Substitutions in a nanobody designed against ferrous iron transport protein A

The target is ferrous iron transport protein A: MREYITLAELPAGKRARIIGIHGGHRARLRLYSMGIREGIEIKKLSGLFHRGPSIIEVGNAQIAIGFGIARRILVEVLE

The starting binder is a nanobody: QVQLVESGGGVVQTGDSLMLSCTVSGHTSSIHRMGWFRQTPRKQREFVAAIKWSSSSPIYGNSVKGRFTVSRDNAKNMVYLRMNSLKPEDTAVYFCAVRVPVGGTSDDDIYRVYWGQGTQVTVSS

Predicted structure:
Amino acid sequence: MREYITLAELPAGKRARIIGIHGGHRARLRLYSMGIREGIEIKKLSGLFHRGPSIIEVGNAQIAIGFGIARRILVEVLE
Amino acid sequence: QVQLVESGGGVVQTGDSLMLSCTVSGHTSSIHRMGWFRQTPRKQREFVAAIKWSSSSPIYGNSVKGRFTVSRDNAKNMVYLRMNSLKPEDTAVYFCAVRVPVGGTSDDDIYRVYWGQGTQVTVSS
Repeated sequence: MREYITLAELPAGKRARIIGIHGGHRARLRLYSMGIREGIEIKKLSGLFHRGPSIIEVGNAQIAIGFGIARRILVEVLE
Repeated sequence: QVQLVESGGGVVQTGDSLMLSCTVSGHTSSIHRMGWFRQTPRKQREFVAAIKWSSSSPIYGNSVKGRFTVSRDNAKNMVYLRMNSLKPEDTAVYFCAVRVPVGGTSDDDIYRVYWGQGTQVTVSS
């Protein structure tokens, strides 16, 4: 059984694969420009409780994604 | 693009004060927010404090509110963390961090995060 949740809901320390990026076209293009796209694996490094930004690791880069965007990124939890 | 170097860590006793410094160099004109995180070996990196580059509005984690003060010196490209009333629970590696916008300017946007190498703070009883 696959578990699909948003990036905002992903617990810190967990790895996940991006399934979908739902939101504005501009936000998607900016994420794509950083290599953040469907199919890639990320690790959530930190998140403030309740509506805070999500800090993730993608390759060698660390990216903070605001709550409004993070709640529209669907991920499959990997561990 | 941006380099960060922390200093000021060390071994202190419960109740002591300590001030950490972070020197920020490189393309600093695009920095949105600066802050401090801390980490112990078995825990995730915990938010400590942050300050917006454009205003002097600090934000603190609940475990340090009232005891720690974050500030900045724009002329020197430095951010500081004054830690008062230190407890053994404050023992950690402290990381300076900055957020730089990627094509946007809002707080609900996307940022590249840069970290320093960390400085150890040890609080003994």

The site combines a helical patch (target R30, L31, M34 and I69), strand residues including I55 and Q62 to A64, and nearby loops. The binder's CDR3 runs along the target strand, making backbone hydrogen bonds from V113, Y111 and D109 to target Q62, A64 and G66. Binder I110 rests on the helical patch, and D109 forms a salt bridge with target R30. Framework residues F37, Q44, F47 and W115 meet target I55, A12, L48 and Q62, respectively.

All structures and binding effects here are model predictions, not experimental findings. Residues are numbered sequentially along each chain, without an antibody numbering scheme. Each mutant is made from and compared with the baseline, the best design up to that point.

(1) Following Y111→V and R112→Q in CDR3, the binder is predicted to bind less tightly. Y111 lies against target A64 and hydrogen-bonds to its backbone, while R112 only grazes target A61 to I63. The mutant cannot be placed reliably, so its contacts are unknown and neither substitution can be singled out.

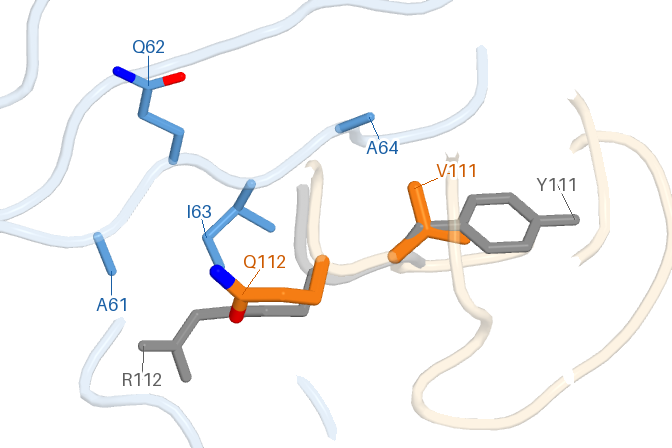
Y111→V and R112→Q beside target A61 to A64, with old side chains gray, new ones orange and target residues blue. Here and below, any dashes link polar atoms that lie close in one sampled model; the text goes by what most predictions agree on, which may be fewer bonds.

(2) With D108→N and I110→F in place, the binder underperforms the baseline in predicted binding. D108 skims target G66 to I69, and I110 sits among target R30, L31, M34 and I69. A rigid ring may fit that patch poorly, but a charge is also removed, and no dependable structure emerges to separate these effects.

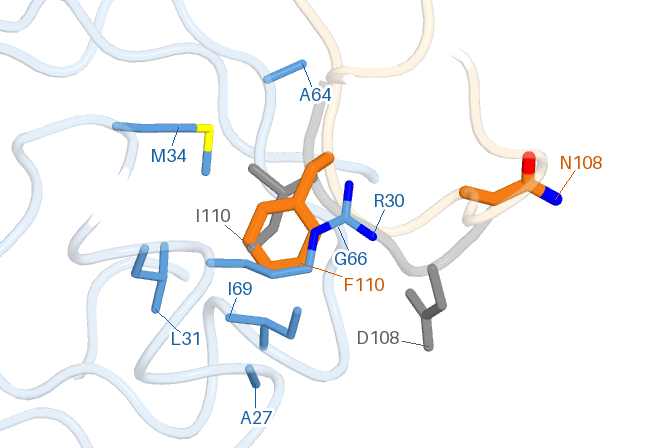
D108→N and I110→F with target R30, L31, M34 and I69.

(3) The mutant carrying I59→R and Y111→S far outperforms the baseline in computed binding. In CDR2, I59 has no persistent contact, whereas R59 reaches target F49; arginine's long chain and flat, charged tip suit an aromatic partner. S111 keeps the backbone bond to target A64, and binder R99 now settles against target P53 and A64, perhaps using room vacated by the tyrosine. The pair shares the credit and enters the baseline.

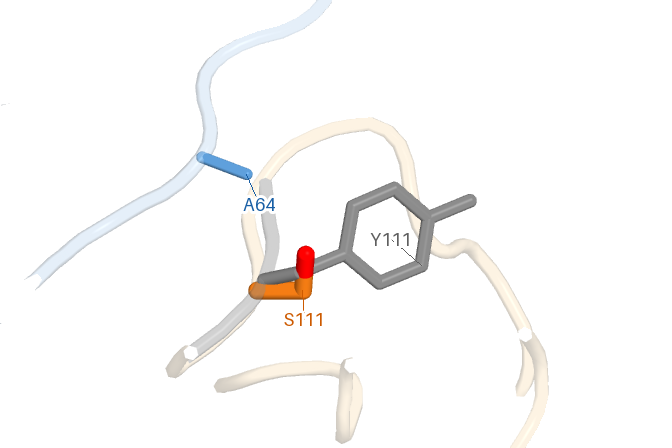
Y111→S beside target A64.

(4) Introducing R99→V and V113→I in CDR3 is expected to lower binding sharply. V99 loses target P53 and scarcely reaches A64. I113 touches target I55 and A64, but lacks valine's contacts with Q62 and I63, including the backbone bond to Q62. Binder V102 also loses a hydrogen bond to target R30. One extra carbon at 113 may disturb the strand pairing, though the shortened residue 99 could matter too.

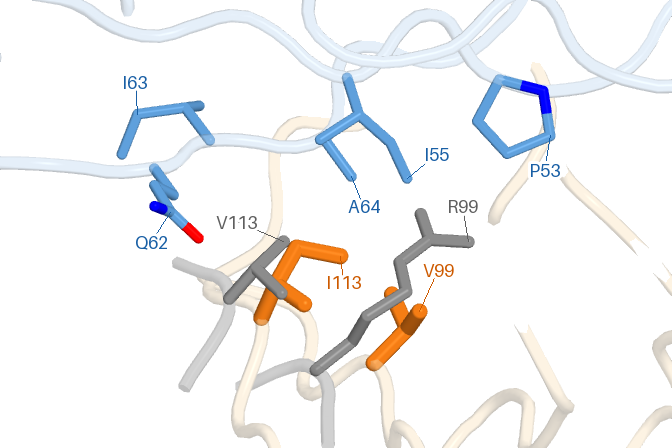
R99→V and V113→I with target P53, I55 and Q62 to A64.

(5) With R59→W and I110→M, the modelled binder appears to bind less tightly. M110 covers the helical patch, adding target M34, but lacks the backbone hydrogen bond from I110 to target R30. W59 fails to hold target F49, and binder R99 leaves target P53. An aromatic side chain is thus no guarantee of contact with a nearby ring.

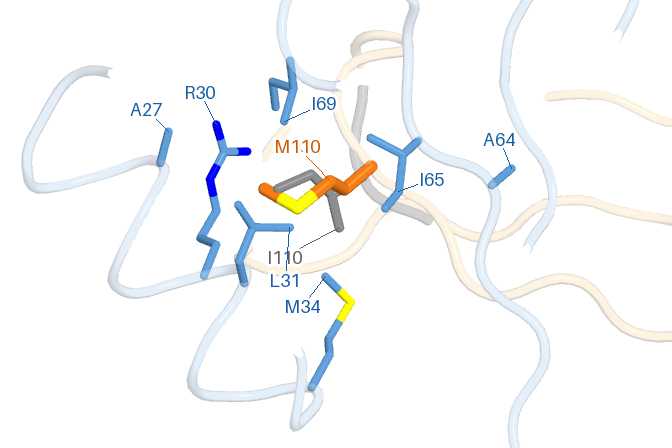
I110→M among target R30, L31, M34 and I69.

(6) For V102→L and I110→L, predicted binding holds about steady. Both positions lose backbone hydrogen bonds to target R30, and the salt bridge from binder D109 disappears. However, L102 keeps target M34, L110 adds target M34 and I65, and binder D107 gains backbone bonds to target F67 and G68. Gains and losses seem to balance, and the baseline is unchanged.

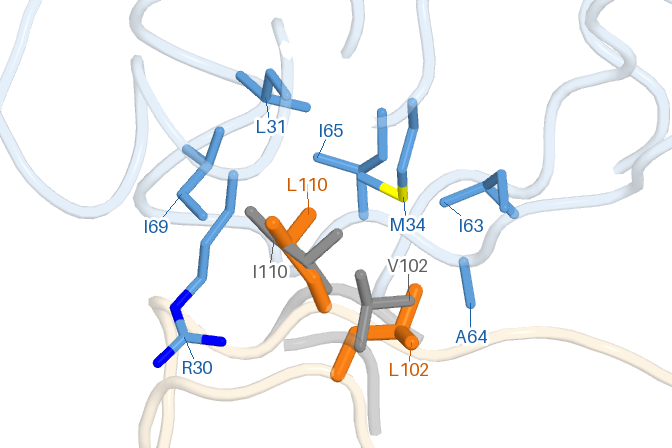
V102→L and I110→L with target R30, L31, M34, I65 and I69.

(7) Following R59→E and V113→A, the binder is expected to bind much less tightly. Glutamate reverses the charge beside target F49, and an anion is poorly suited to an aromatic face. Alanine removes the branches that valine lays on target Q62 to A64. Either could be costly, but the model finds no reliable arrangement to examine.

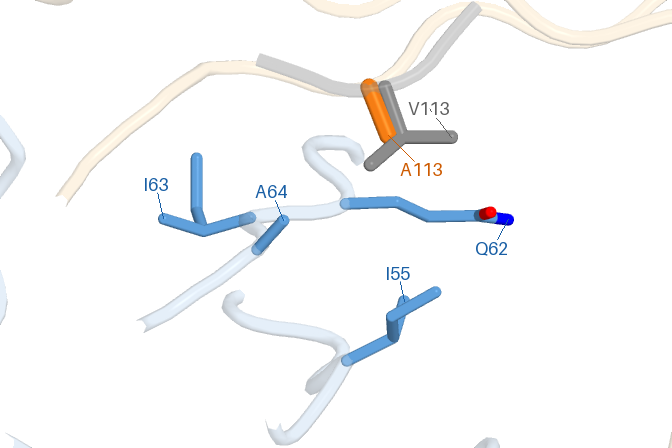
V113→A beside target I55 and Q62 to A64.

(8) With R59→F and V113→Y in place, predicted binding falls far below the baseline. Rings replace both the arginine on target F49 and the compact valine on the target strand. The complex is again too uncertain to interpret. Smaller and larger residues at 113 have now fared badly, suggesting a close fit, although always alongside another substitution.

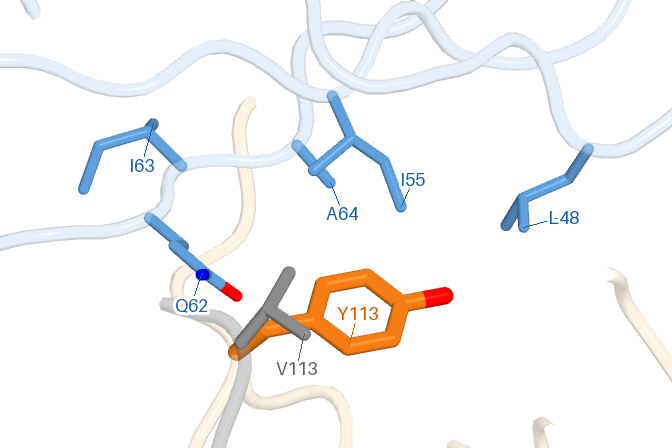
V113→Y with target L48, I55 and Q62 to A64.

(9) The mutant carrying S111→R alone greatly underperforms the baseline in computed binding. The backbone bond to target A64 survives and binder I110 gains target M34, but binder R99 loses target P53 and D109 loses its salt bridge to target R30. A long, positive side chain may crowd or repel R99. Preserving a backbone bond evidently does not make the side chain irrelevant.

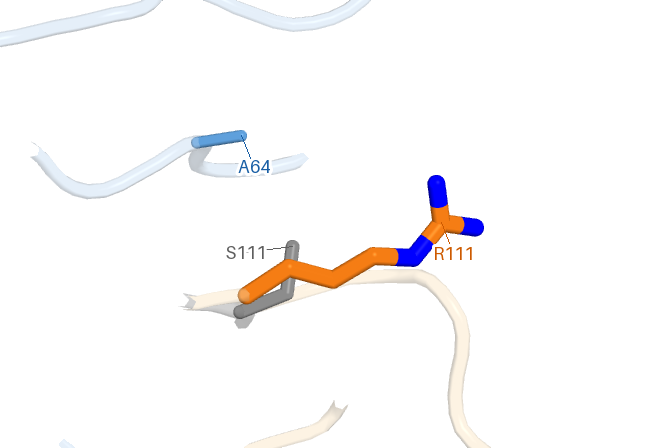
S111→R beside target A64.

(10) Introducing D109→V and I110→V is predicted to lower binding. V109 retains the backbone bond to target G66 and the contact with I69, but cannot form a salt bridge with target R30. The shorter V110 loses target I69 and the hydrogen bond to R30. Framework F37 and F47 also lose target L48, which suggests that the whole binder shifts.

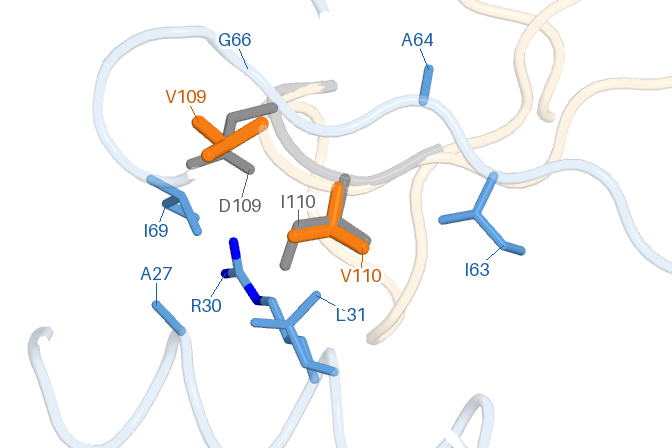
D109→V and I110→V with target R30, L31, G66 and I69.

(11) With S111→L, the binder appears in the model to bind less tightly. Leucine keeps the backbone bond to target A64 without adding packing, while binder F37 loses target L48 and F47 loses both L48 and F49. Since even an uncharged replacement is unfavorable, bulk at 111 is a plausible cause.

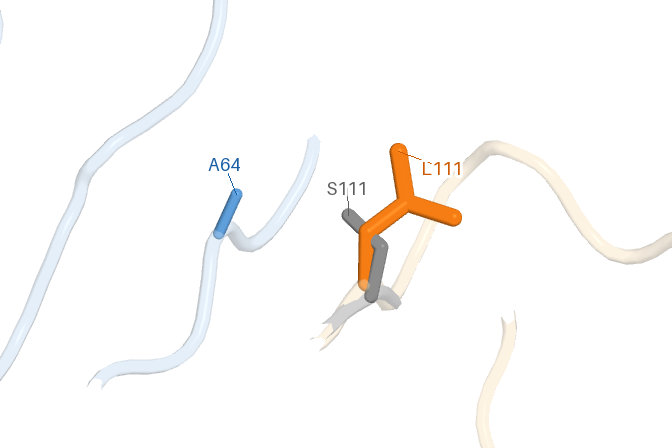
S111→L beside target A64.

(12) For I110→Y, predicted binding deteriorates. Tyrosine touches target R30, L31 and I69, as isoleucine does, and adds M34. Yet the backbone hydrogen bond to R30 is lost, along with the salt bridge from binder D109. This isolated substitution suggests that the patch accommodates an aliphatic side chain better than a large ring.

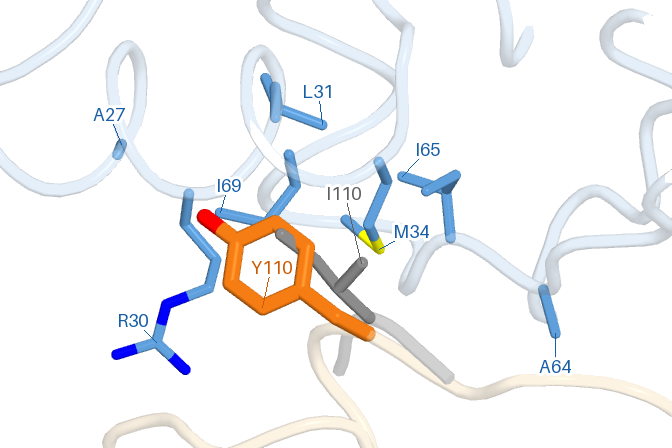
I110→Y among target R30, L31, M34 and I69.

(13) Following P58→T and R99→L, the binder is predicted to bind more tightly. Neither residue at CDR2 position 58 makes lasting target contact. L99 gives up target P53 but keeps A64, a nonpolar partner suited to leucine. Binder R33, I110 and V113 gain target F49, M34 and I55, respectively, while V102 loses its bond to target R30 and D109 leaves target I69. Improved nonpolar packing may explain the gain, though replacing proline could also help. Both substitutions are carried forward.

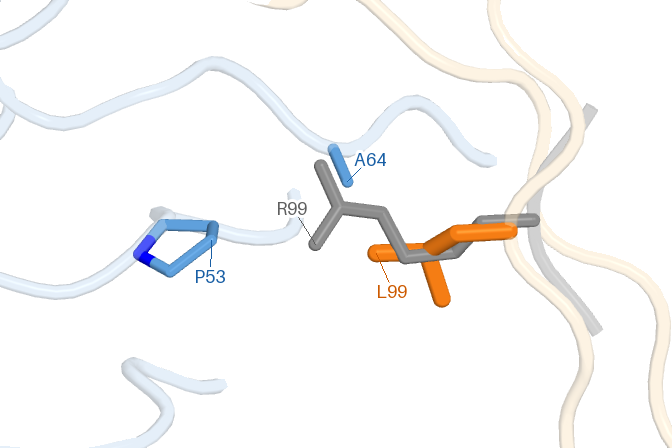
R99→L beside target P53 and A64.

(14) With D108→I in place, the binder roughly matches the baseline in predicted binding. D108 touches target I69, whereas I108 makes no sustained contact and binder D109 takes up I69 instead. The neighbor seems to compensate, and the added hydrophobic group finds no partner. The baseline keeps D108.

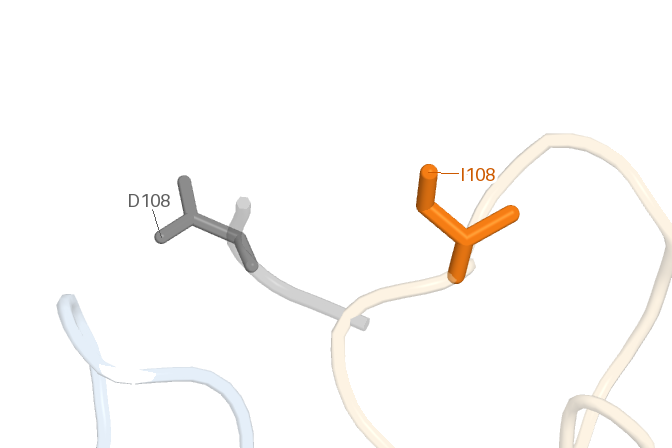
D108→I, with the old binder overlaid on the new pose and no target residue near enough to draw.

(15) The mutant carrying G104→D and I110→V is about level with the baseline in computed binding. G104 in CDR3 has no regular contact, and D104 only brushes target R30 despite their opposite charges. V110 keeps target L31 and M34 and trades I69 for R30, while binder R112 gains target M34. Valine seems tolerable in this setting, but neither substitution is kept.

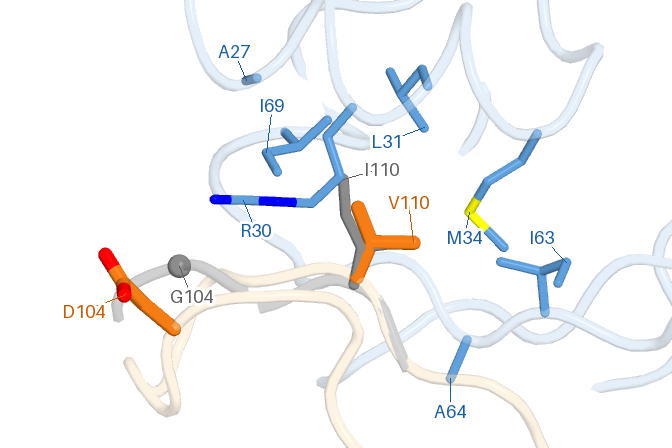
G104→D and I110→V with target R30, L31, M34 and I69.

(16) Introducing R33→Y in CDR1 is expected to raise binding. Arginine touches only target F49, whereas tyrosine lies against both L48 and F49. Its flat ring plausibly covers this hydrophobic loop better than a charged chain can. The gain belongs to this single substitution, and Y33 joins the baseline.

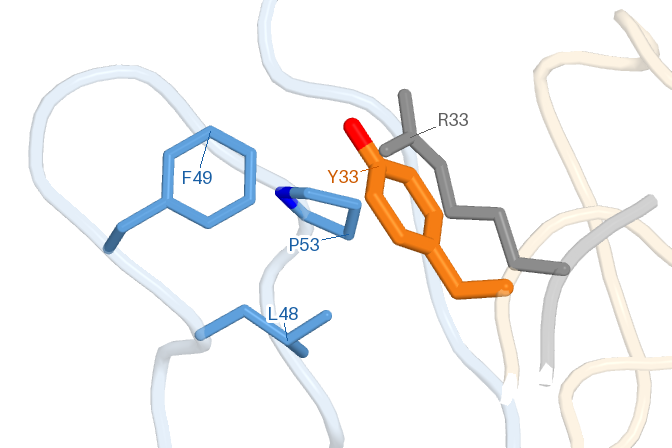
R33→Y beside target L48, F49 and P53.

(17) With Y33→N, the modelled binder appears to bind far less tightly. Asparagine is short and polar, and holds neither target L48 nor F49. This supports the inference that tyrosine contributes through its reach and nonpolar surface.

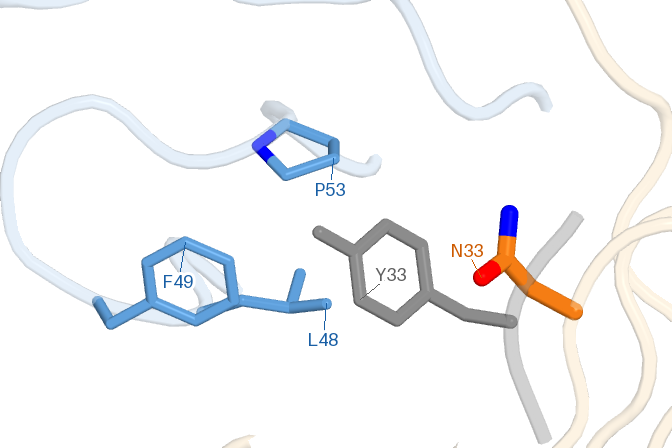
Y33→N beside target L48, F49 and P53.

(18) For R59→I and S111→M, predicted binding declines. I59 still touches target F49, and M111 keeps the backbone bond to target A64 while adding packing on P53 and A64. These contacts do not explain the decline. It agrees with the other enlargements of S111, but the loss of arginine could also be responsible.

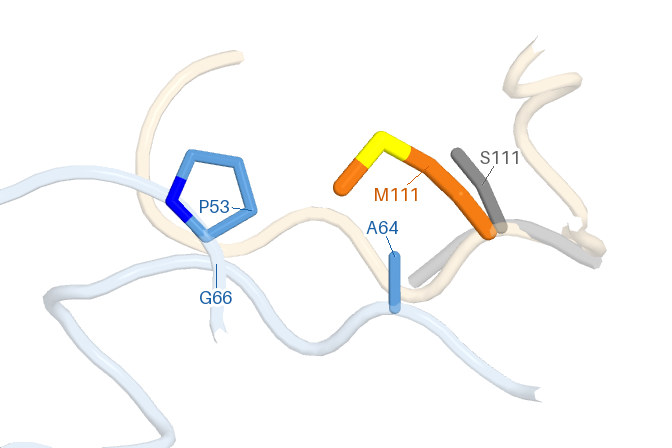
S111→M with target P53, A64 and G66.

(19) Following Y33→W and R59→S, the binder is expected to bind much less tightly. W33 keeps target L48 but loses F49, which the short S59 hardly reaches. Framework Q44 exchanges packing on target G13 for a hydrogen bond to its backbone, and W115 loses target I55. Weakening the hold on F49 from both positions is a likely cause, though their shares cannot be separated.

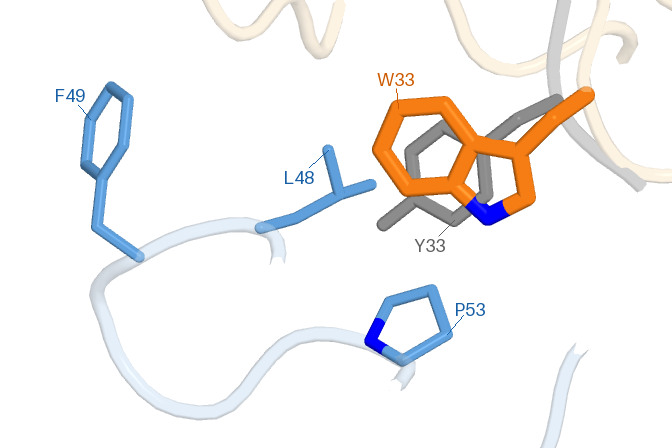
Y33→W beside target L48, F49 and P53.

The best design overall is mutant 16, which carries R33→Y, P58→T, I59→R, R99→L and Y111→S. It is predicted to bind far better than the starting nanobody, with a confidently modelled interface.

Its sequence is: QVQLVESGGGVVQTGDSLMLSCTVSGHTSSIHYMGWFRQTPRKQREFVAAIKWSSSSTRYGNSVKGRFTVSRDNAKNMVYLRMNSLKPEDTAVYFCAVLVPVGGTSDDDISRVYWGQGTQVTVSS

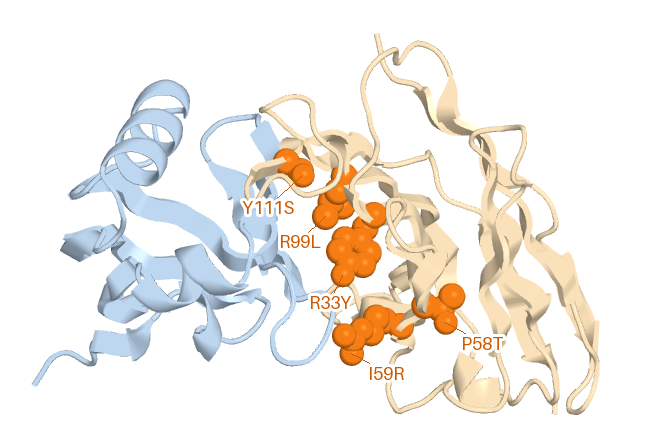
The final complex, with the target pale blue, the binder pale orange and side chains that differ from the start as orange spheres.

Against this target, the predictions favor a CDR3 paired with the target backbone at Q62, A64 and G66 through binder positions 113, 111 and 109. They prefer compact valine at 113 and small serine at 111, with leucine at 99 against target A64, although the evidence for 113 and 99 comes from paired substitutions. On the helical patch, they favor a branched aliphatic residue at 110, with V102 against target M34. An aspartate near target R30 is a reasonable choice, but the salt bridge comes from D109 at the start and D108 at the end, and losing it is not always costly.

At the target's L48 and F49 loop, the predictions favor tyrosine at 33 and arginine at 59, supported by framework F47 and F37, while W115 covers target I55 and Q62. They disfavor bulky residues at 111, rings at 110, resizing V113, and substitutions at 33 or 59 that release target F49.